Side-chain swaps in a minibinder against a DUF1491 family protein

The site on this alphaproteobacterial DUF1491 family protein mixes exposed nonpolar side chains with charged ones, spread over helices, strands and loops. A binder must cover the greasy surface without stranding the charges beside it. All structures and binding effects here come from computer modelling, not from measurement.

Target: MSEARLKAEIWVKALMRRAWSQNVPALLMRRGEDSAGAVIIKMNGGPGSRTVIYARGLLADGRWGWRRASGKDALDDLEAHAYVERQVRFDSDLWVVEIEASDLTQFVDDPVEG

Starting binder: ELTEEQYLEIAKKFVKSLKKRIKEYEKEKGKKGAKSLVKILKKQKKFIERRIKKGDFKDLFFN

The two are predicted to dock like this:
Amino acid sequence: MSEARLKAEIWVKALMRRAWSQNVPALLMRRGEDSAGAVIIKMNGGPGSRTVIYARGLLADGRWGWRRASGKDALDDLEAHAYVERQVRFDSDLWVVEIEASDLTQFVDDPVEG
Amino acid sequence: ELTEEQYLEIAKKFVKSLKKRIKEYEKEKGKKGAKSLVKILKKQKKFIERRIKKGDFKDLFFN
């Protein structure tokens, strides 16, 4: 999956800059393929919070956007990590970014599944 | 845009958070995924620590 405007690496850099500029730490958990690697975003609200994993896909209303990719609405840290490790085994080109917040809509412009 | 002092304070706080998270999962290395999570967290902590030491926060985001 690649943005028509931006290569994957550039898009991921912009995402992380946007988070840090809003006083929200972001981690590059895994570097993917620079040009066209797909992106998984872990939303982790910090200690005591649960993690929600987003991936690009077709939403229920027909829009292309960020859907909840995990089997549950929220996962503990190890469950989220294990889910991501499985996805990476099937697609070695994946980028994995973790944002220490709960609301993805503050960092992306495309629709986000609620 | 945050000031460099503000970026420094955020980065230091986040390093402390990463230290706690690493320590927690080092105690749980028998659980699936804990070793690989700790490895990733340590790599990210070292990267941020290097940027703090340099005093250069413009590229704190990416390596």
């Amino acid at each position: 999956m690649s943005e028509a405007r931006l290569k994957a690496e550039i898009w991921v850099k912009a995402l992380m800059r946007r988070a840090w500029s809003q006083n929200v730490p972001a981690l590059l958990m895994r570097r993917g393929e620079d040009s066209a690697g797909a992106v998984i975003i872990k939303m982790n609200g910090g200690p005591g919070s649960r993690t929600v994993i987003y991936a690009r896909g077709l939403l229920a209303d027909g829009r292309w956007g960020w859907r909840r990719a995990s089997g549950k609405d929220a996962l503990d840290d190890l469950e989220a990590h294990a889910y991501v490790e499985r996805q990476v085994r099937f697609d070695s080109d994946l980028w994995v970014v973790e944002i220490e917040a709960s609301d993805l809509t503050q960092f992306v412009d495309d629709p986000v599944e609620g | 845009e945050l000031t460099e002092e503000q970026y420094l304070e955020i980065a230091k706080k986040f390093v402390k958070s990463l230290k706690k998270r690493i320590k927690e999962y080092e105690k749980e290395k028998g659980k699936k995924g804990a070793k690989s999570l700790v490895k990733i967290l340590k790599k990210q902590k070292k990267f941020i620590e290097r940027r703090i030491k340099k005093g250069d926060f413009k590229d704190l985001f990416f390596n």

The binder lays two helices and a C-terminal loop across the site. Each variant is compared with the reference, the best design so far, and every swap is in the binder.

Binding by the F14Y/S36H variant is predicted to trail that of the reference. In helix 1, Y14 adds a hydrogen bond to target E98 but gives up phenylalanine's contact with target W20. In helix 2, H36 keeps serine's hydrogen bond to target H81. Leaving the tryptophan may cost more than the new bond repays, though either swap could be responsible.

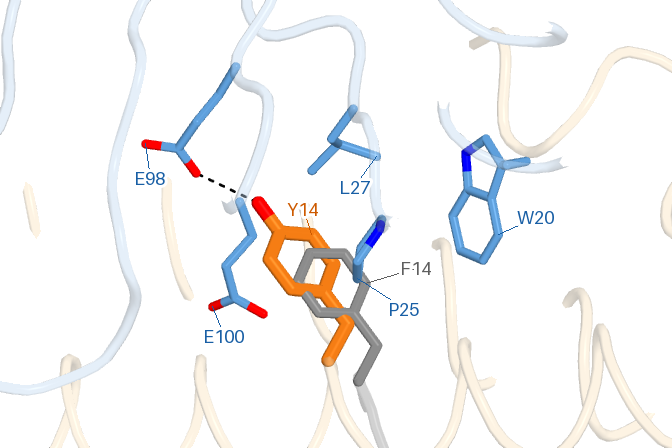
F14Y near target W20, P25, L27, E98 and E100, with the old side chain gray, the new one orange and target residues blue. Here and below, any dashes link polar atoms that lie close in one sampled model; the text follows the consensus of the predictions, so the two can differ.

The L18F/L60K form is expected to grip the target less tightly. F18 rests on target L27, as leucine did. In the terminal loop, L60 lay against target W20, whereas K60 finds no lasting partner. Trading nonpolar cover for a charge is a plausible cause.

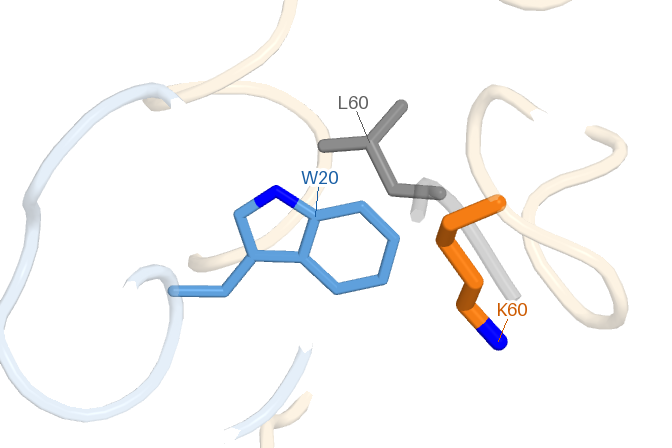
L60K beside target W20.

The paired I10L/Q44N change increases predicted affinity. In helix 1, L10 keeps target W20 and N23 and also reaches P25. In helix 2, the shorter N44 still touches target L27 and hydrogen-bonds to the L28 backbone. Binder Y25 gains a hydrogen bond to target D77. The fit appears closer, and both swaps enter the reference.

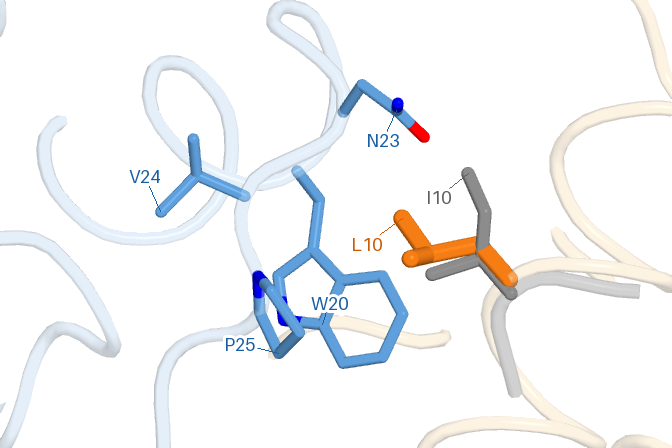
I10L with target W20, N23, V24 and P25.

If we introduce S17W, modelled binding holds about steady. This helix 1 serine had no regular partner, while tryptophan reaches target N44, G46, P47 and E100. Added contact at this edge evidently brings no clear benefit, and serine stays.

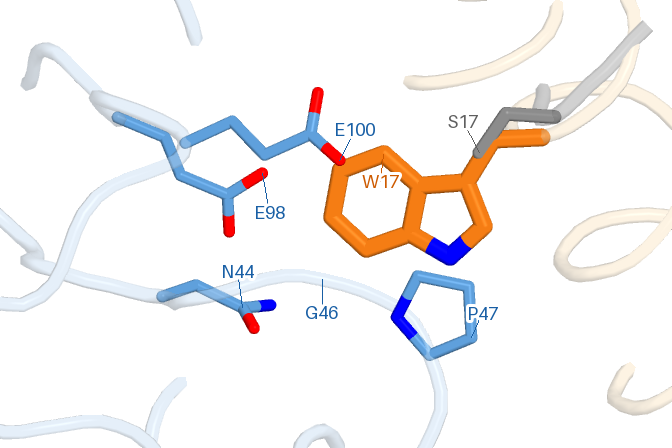
S17W with target N44, G46, P47, E98 and E100.

With F14V and N44H, predicted binding is compromised. V14 retains target P25 and L27 but loses W20 and E100. H44 moves onto target M29, abandoning L27 and the hydrogen bond to the L28 backbone. Either loss could matter.

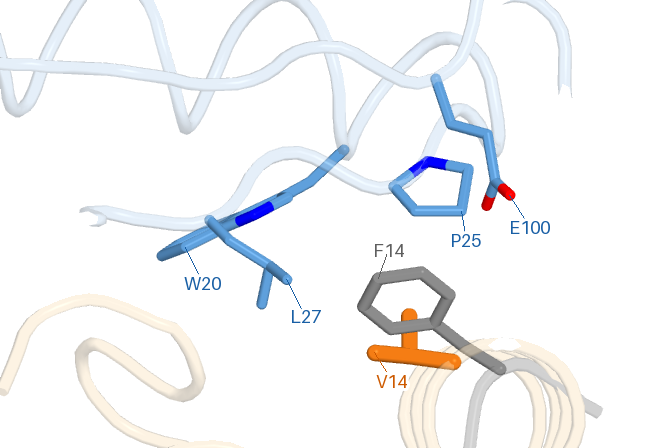
F14V with target W20, P25, L27 and E100.

The L37Y/F61H variant falls behind the reference in computed binding. In helix 2, Y37 extends beyond target H81 to M29, D77 and L78, while binder R21 loses its salt bridge to D77. In the terminal loop, H61 keeps target M16, R17 and W20 and adds a hydrogen bond to the K13 backbone. The bulky tyrosine may disturb the charge pairing nearby.

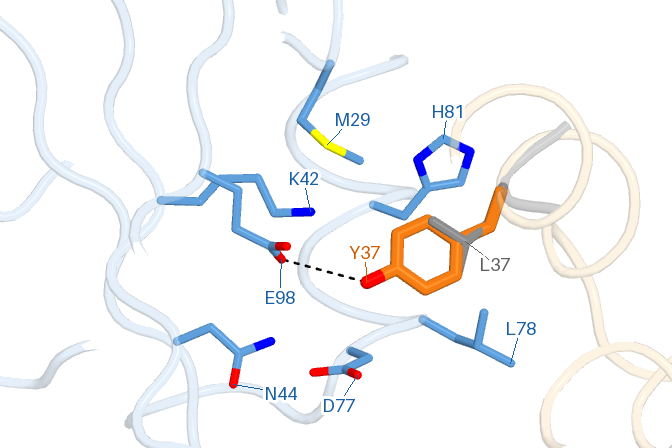
L37Y with target M29, K42, N44, D77, L78, H81 and E98.

The A11G/F62P form is predicted to grip more tightly. Position 11 in helix 1 only grazes target W20 with either residue. F62 occupied a patch formed by target E9, V12, K13, M16, L28 and W95, of which P62 touches only L28. The loop rearranges, however: binder F61 takes over that patch, F57 settles on target W20, and both Y7 and the F57 backbone hydrogen-bond to target R17. Proline's restricted backbone may favor this arrangement, although its effect is not separated from glycine's. Both swaps are carried forward.

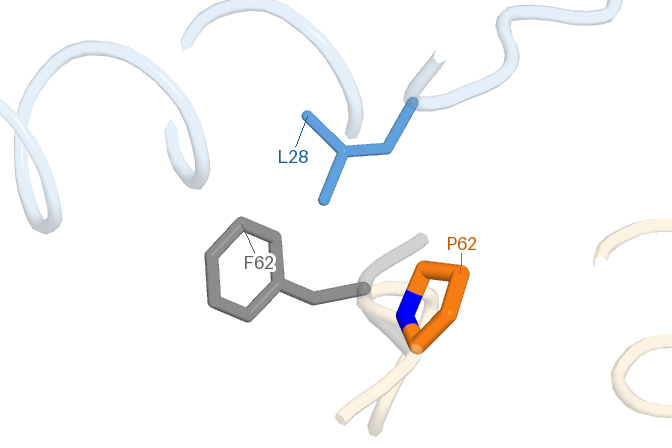
F62P near target L28, with the old binder laid onto the new pose.

Together, E1Q and R21Y decrease predicted affinity. Neither residue at position 1 holds the target. In helix 1, R21 formed salt bridges with target D77 and E98, despite the like charge of K42 nearby, whereas Y21 merely lies against E100. This acidic cluster probably prefers a positive partner.

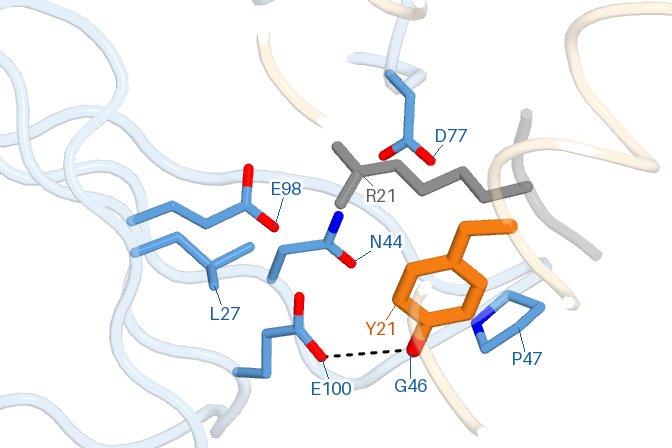
R21Y with target L27, N44, G46, P47, D77, E98 and E100.

Introducing S36T and F61H leaves modelled binding about level, and the reference stands. T36 preserves the hydroxyl and its hydrogen bonds to target H81 and E85. H61 keeps target K13, M16 and L28 but loses E9, V12 and W95, so a smaller, more polar ring seems tolerable in this pairing.

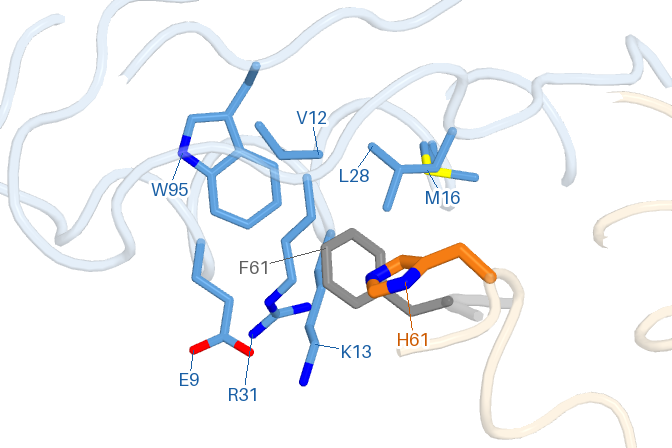
F61H with target E9, V12, K13, M16, L28, R31 and W95.

If E1M were made, binding would probably be weaker. Neither side chain at the N-terminus keeps contact with the target. Binder Y7 loses its hydrogen bond to target R17, but the local contacts do not explain why.

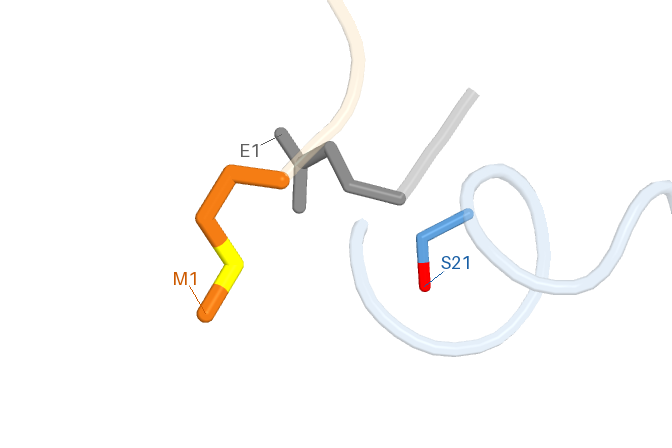
E1M near target S21.

Binding by the L60E/F61L variant is computed to lag the reference. L61 keeps most of phenylalanine's patch, but E60 leaves target R17 and W20, where leucine had packed. Binder D59 gains a salt bridge to R17, while Y7 and the K58 backbone lose their hydrogen bonds to it. As with lysine, a charge at position 60 appears a poor substitute for nonpolar cover.

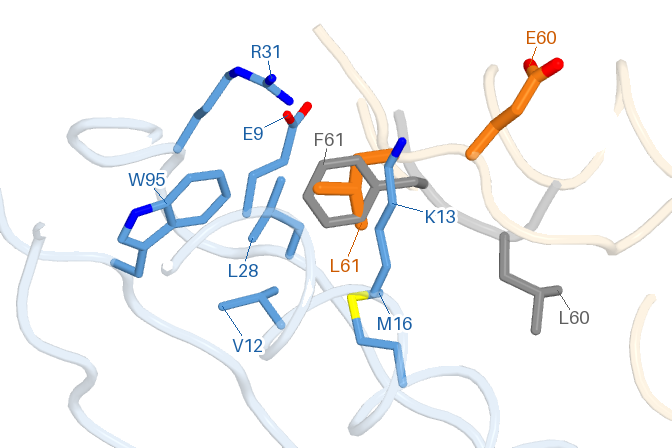
F61L and L60E, with target E9, V12, K13, M16, L28, R31 and W95.

The D59N form has a looser predicted grip. This loop aspartate only brushes target R17, and asparagine has no steady partner. Binder Y7 and F57 both lose their hydrogen bonds to R17, suggesting that the negative charge helps hold the loop near this basic part of the target.

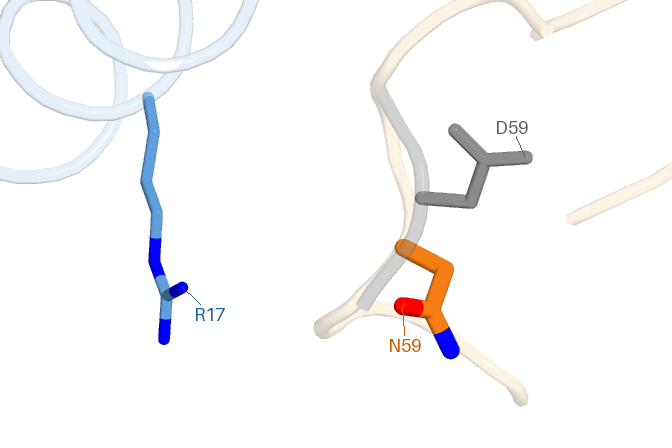
D59N near target R17.

Within the binder, L18W raises predicted affinity. This helix 1 leucine touched only target L27. Tryptophan covers both P25 and L27 and hydrogen-bonds to E100, while binder N63 gains a hydrogen bond to target K13. An indole, with its broad face and an NH donor, seems well suited to a nonpolar patch bordered by an acid. W18 joins the reference.

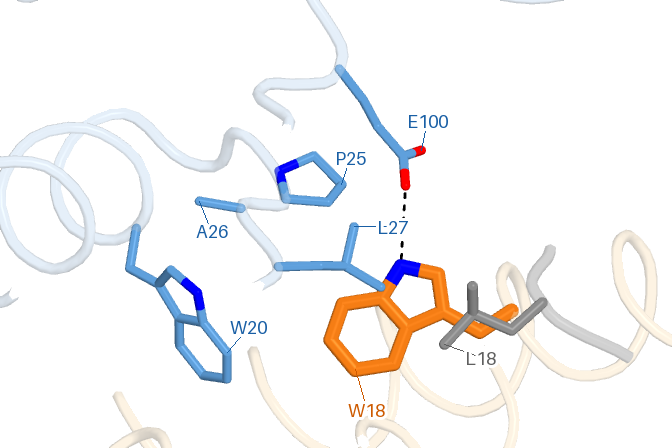
L18W with target W20, P25, A26, L27 and E100.

If we now introduce F14V alone, we see little change in modelled binding. F14 here touches target W20, N23, V24 and P25, and valine keeps W20 and P25. Binder W18 shifts from P25 toward W20, perhaps compensating. The reference keeps phenylalanine.

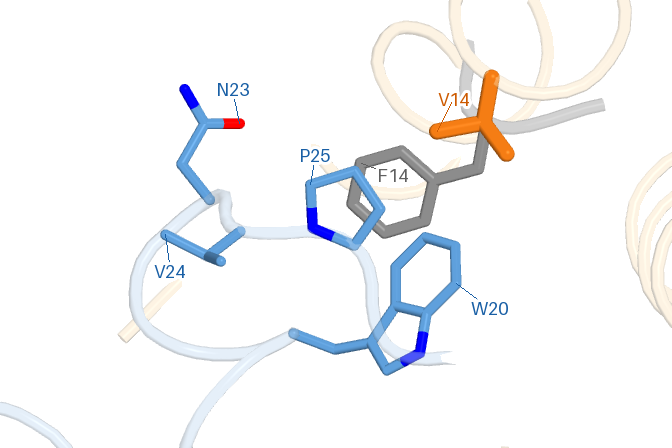
F14V with target W20, N23, V24 and P25.

With F14P and P62K, predicted binding is severely compromised. P14 keeps only target W20 and P25, and binder Y7 loses both R17 and W20. K62 forfeits the backbone hydrogen bond that P62 now makes to target R31. A proline within helix 1 may distort it, while removing the loop proline may loosen the tail.

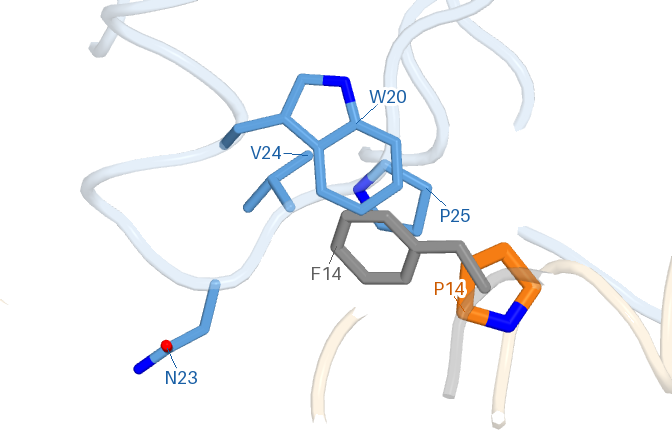
F14P with target W20, N23, V24 and P25.

Predicted binding by the F14L variant falls far below the reference. Leucine keeps target W20 and P25 but loses N23 and V24. Binder W18 also loses target P25, and the links from binder D59 to target K13 and from P62 to R31 disappear. Valine touched the same target residues at little cost, so the contacts at position 14 do not explain this drop.

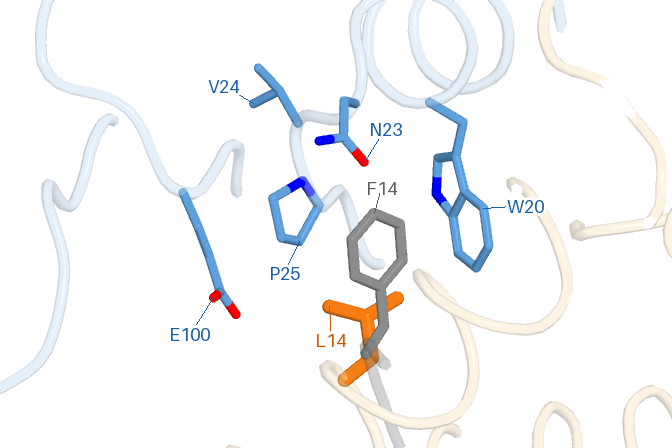
F14L with target W20, N23, V24, P25 and E100.

The best design carries I10L, A11G, L18W, Q44N and F62P. It is predicted to bind far better than the starting binder, with a confidently modelled interface.

Final binder: ELTEEQYLELGKKFVKSWKKRIKEYEKEKGKKGAKSLVKILKKNKKFIERRIKKGDFKDLFPN

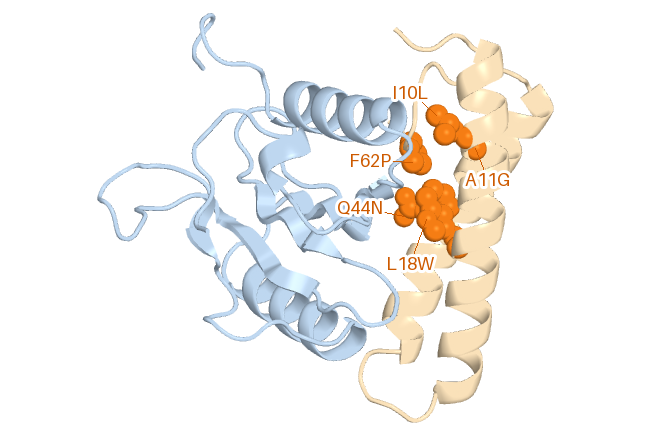
The final complex, with the target pale blue, the binder pale orange and side chains that differ from the start as orange spheres.

The predictions favor broad nonpolar cover of target W20 and its neighbors, supplied by binder Y7, L10, F14, F57 and L60. They favor tryptophan at 18, spanning target P25 and L27 while bonding to E100, and a ring at 61 over target V12, M16, L28 and W95, with proline following it. Around these, the preferred polar residues are binder R21 against target D77, E98 and E100, D59 near target K13 and R17, a small hydroxyl at 36 for target H81 and E85, and asparagine at 44 for the target L28 backbone.

The models disfavor neutralizing position 59, leucine at 14 and methionine at 1, although valine at 14 is tolerated alongside W18. On the weaker evidence of paired swaps, they also argue against a charge at 60, proline or tyrosine at 14, and tyrosine at 21 or 37. Extra contact alone, as at position 17, brings no clear predicted gain.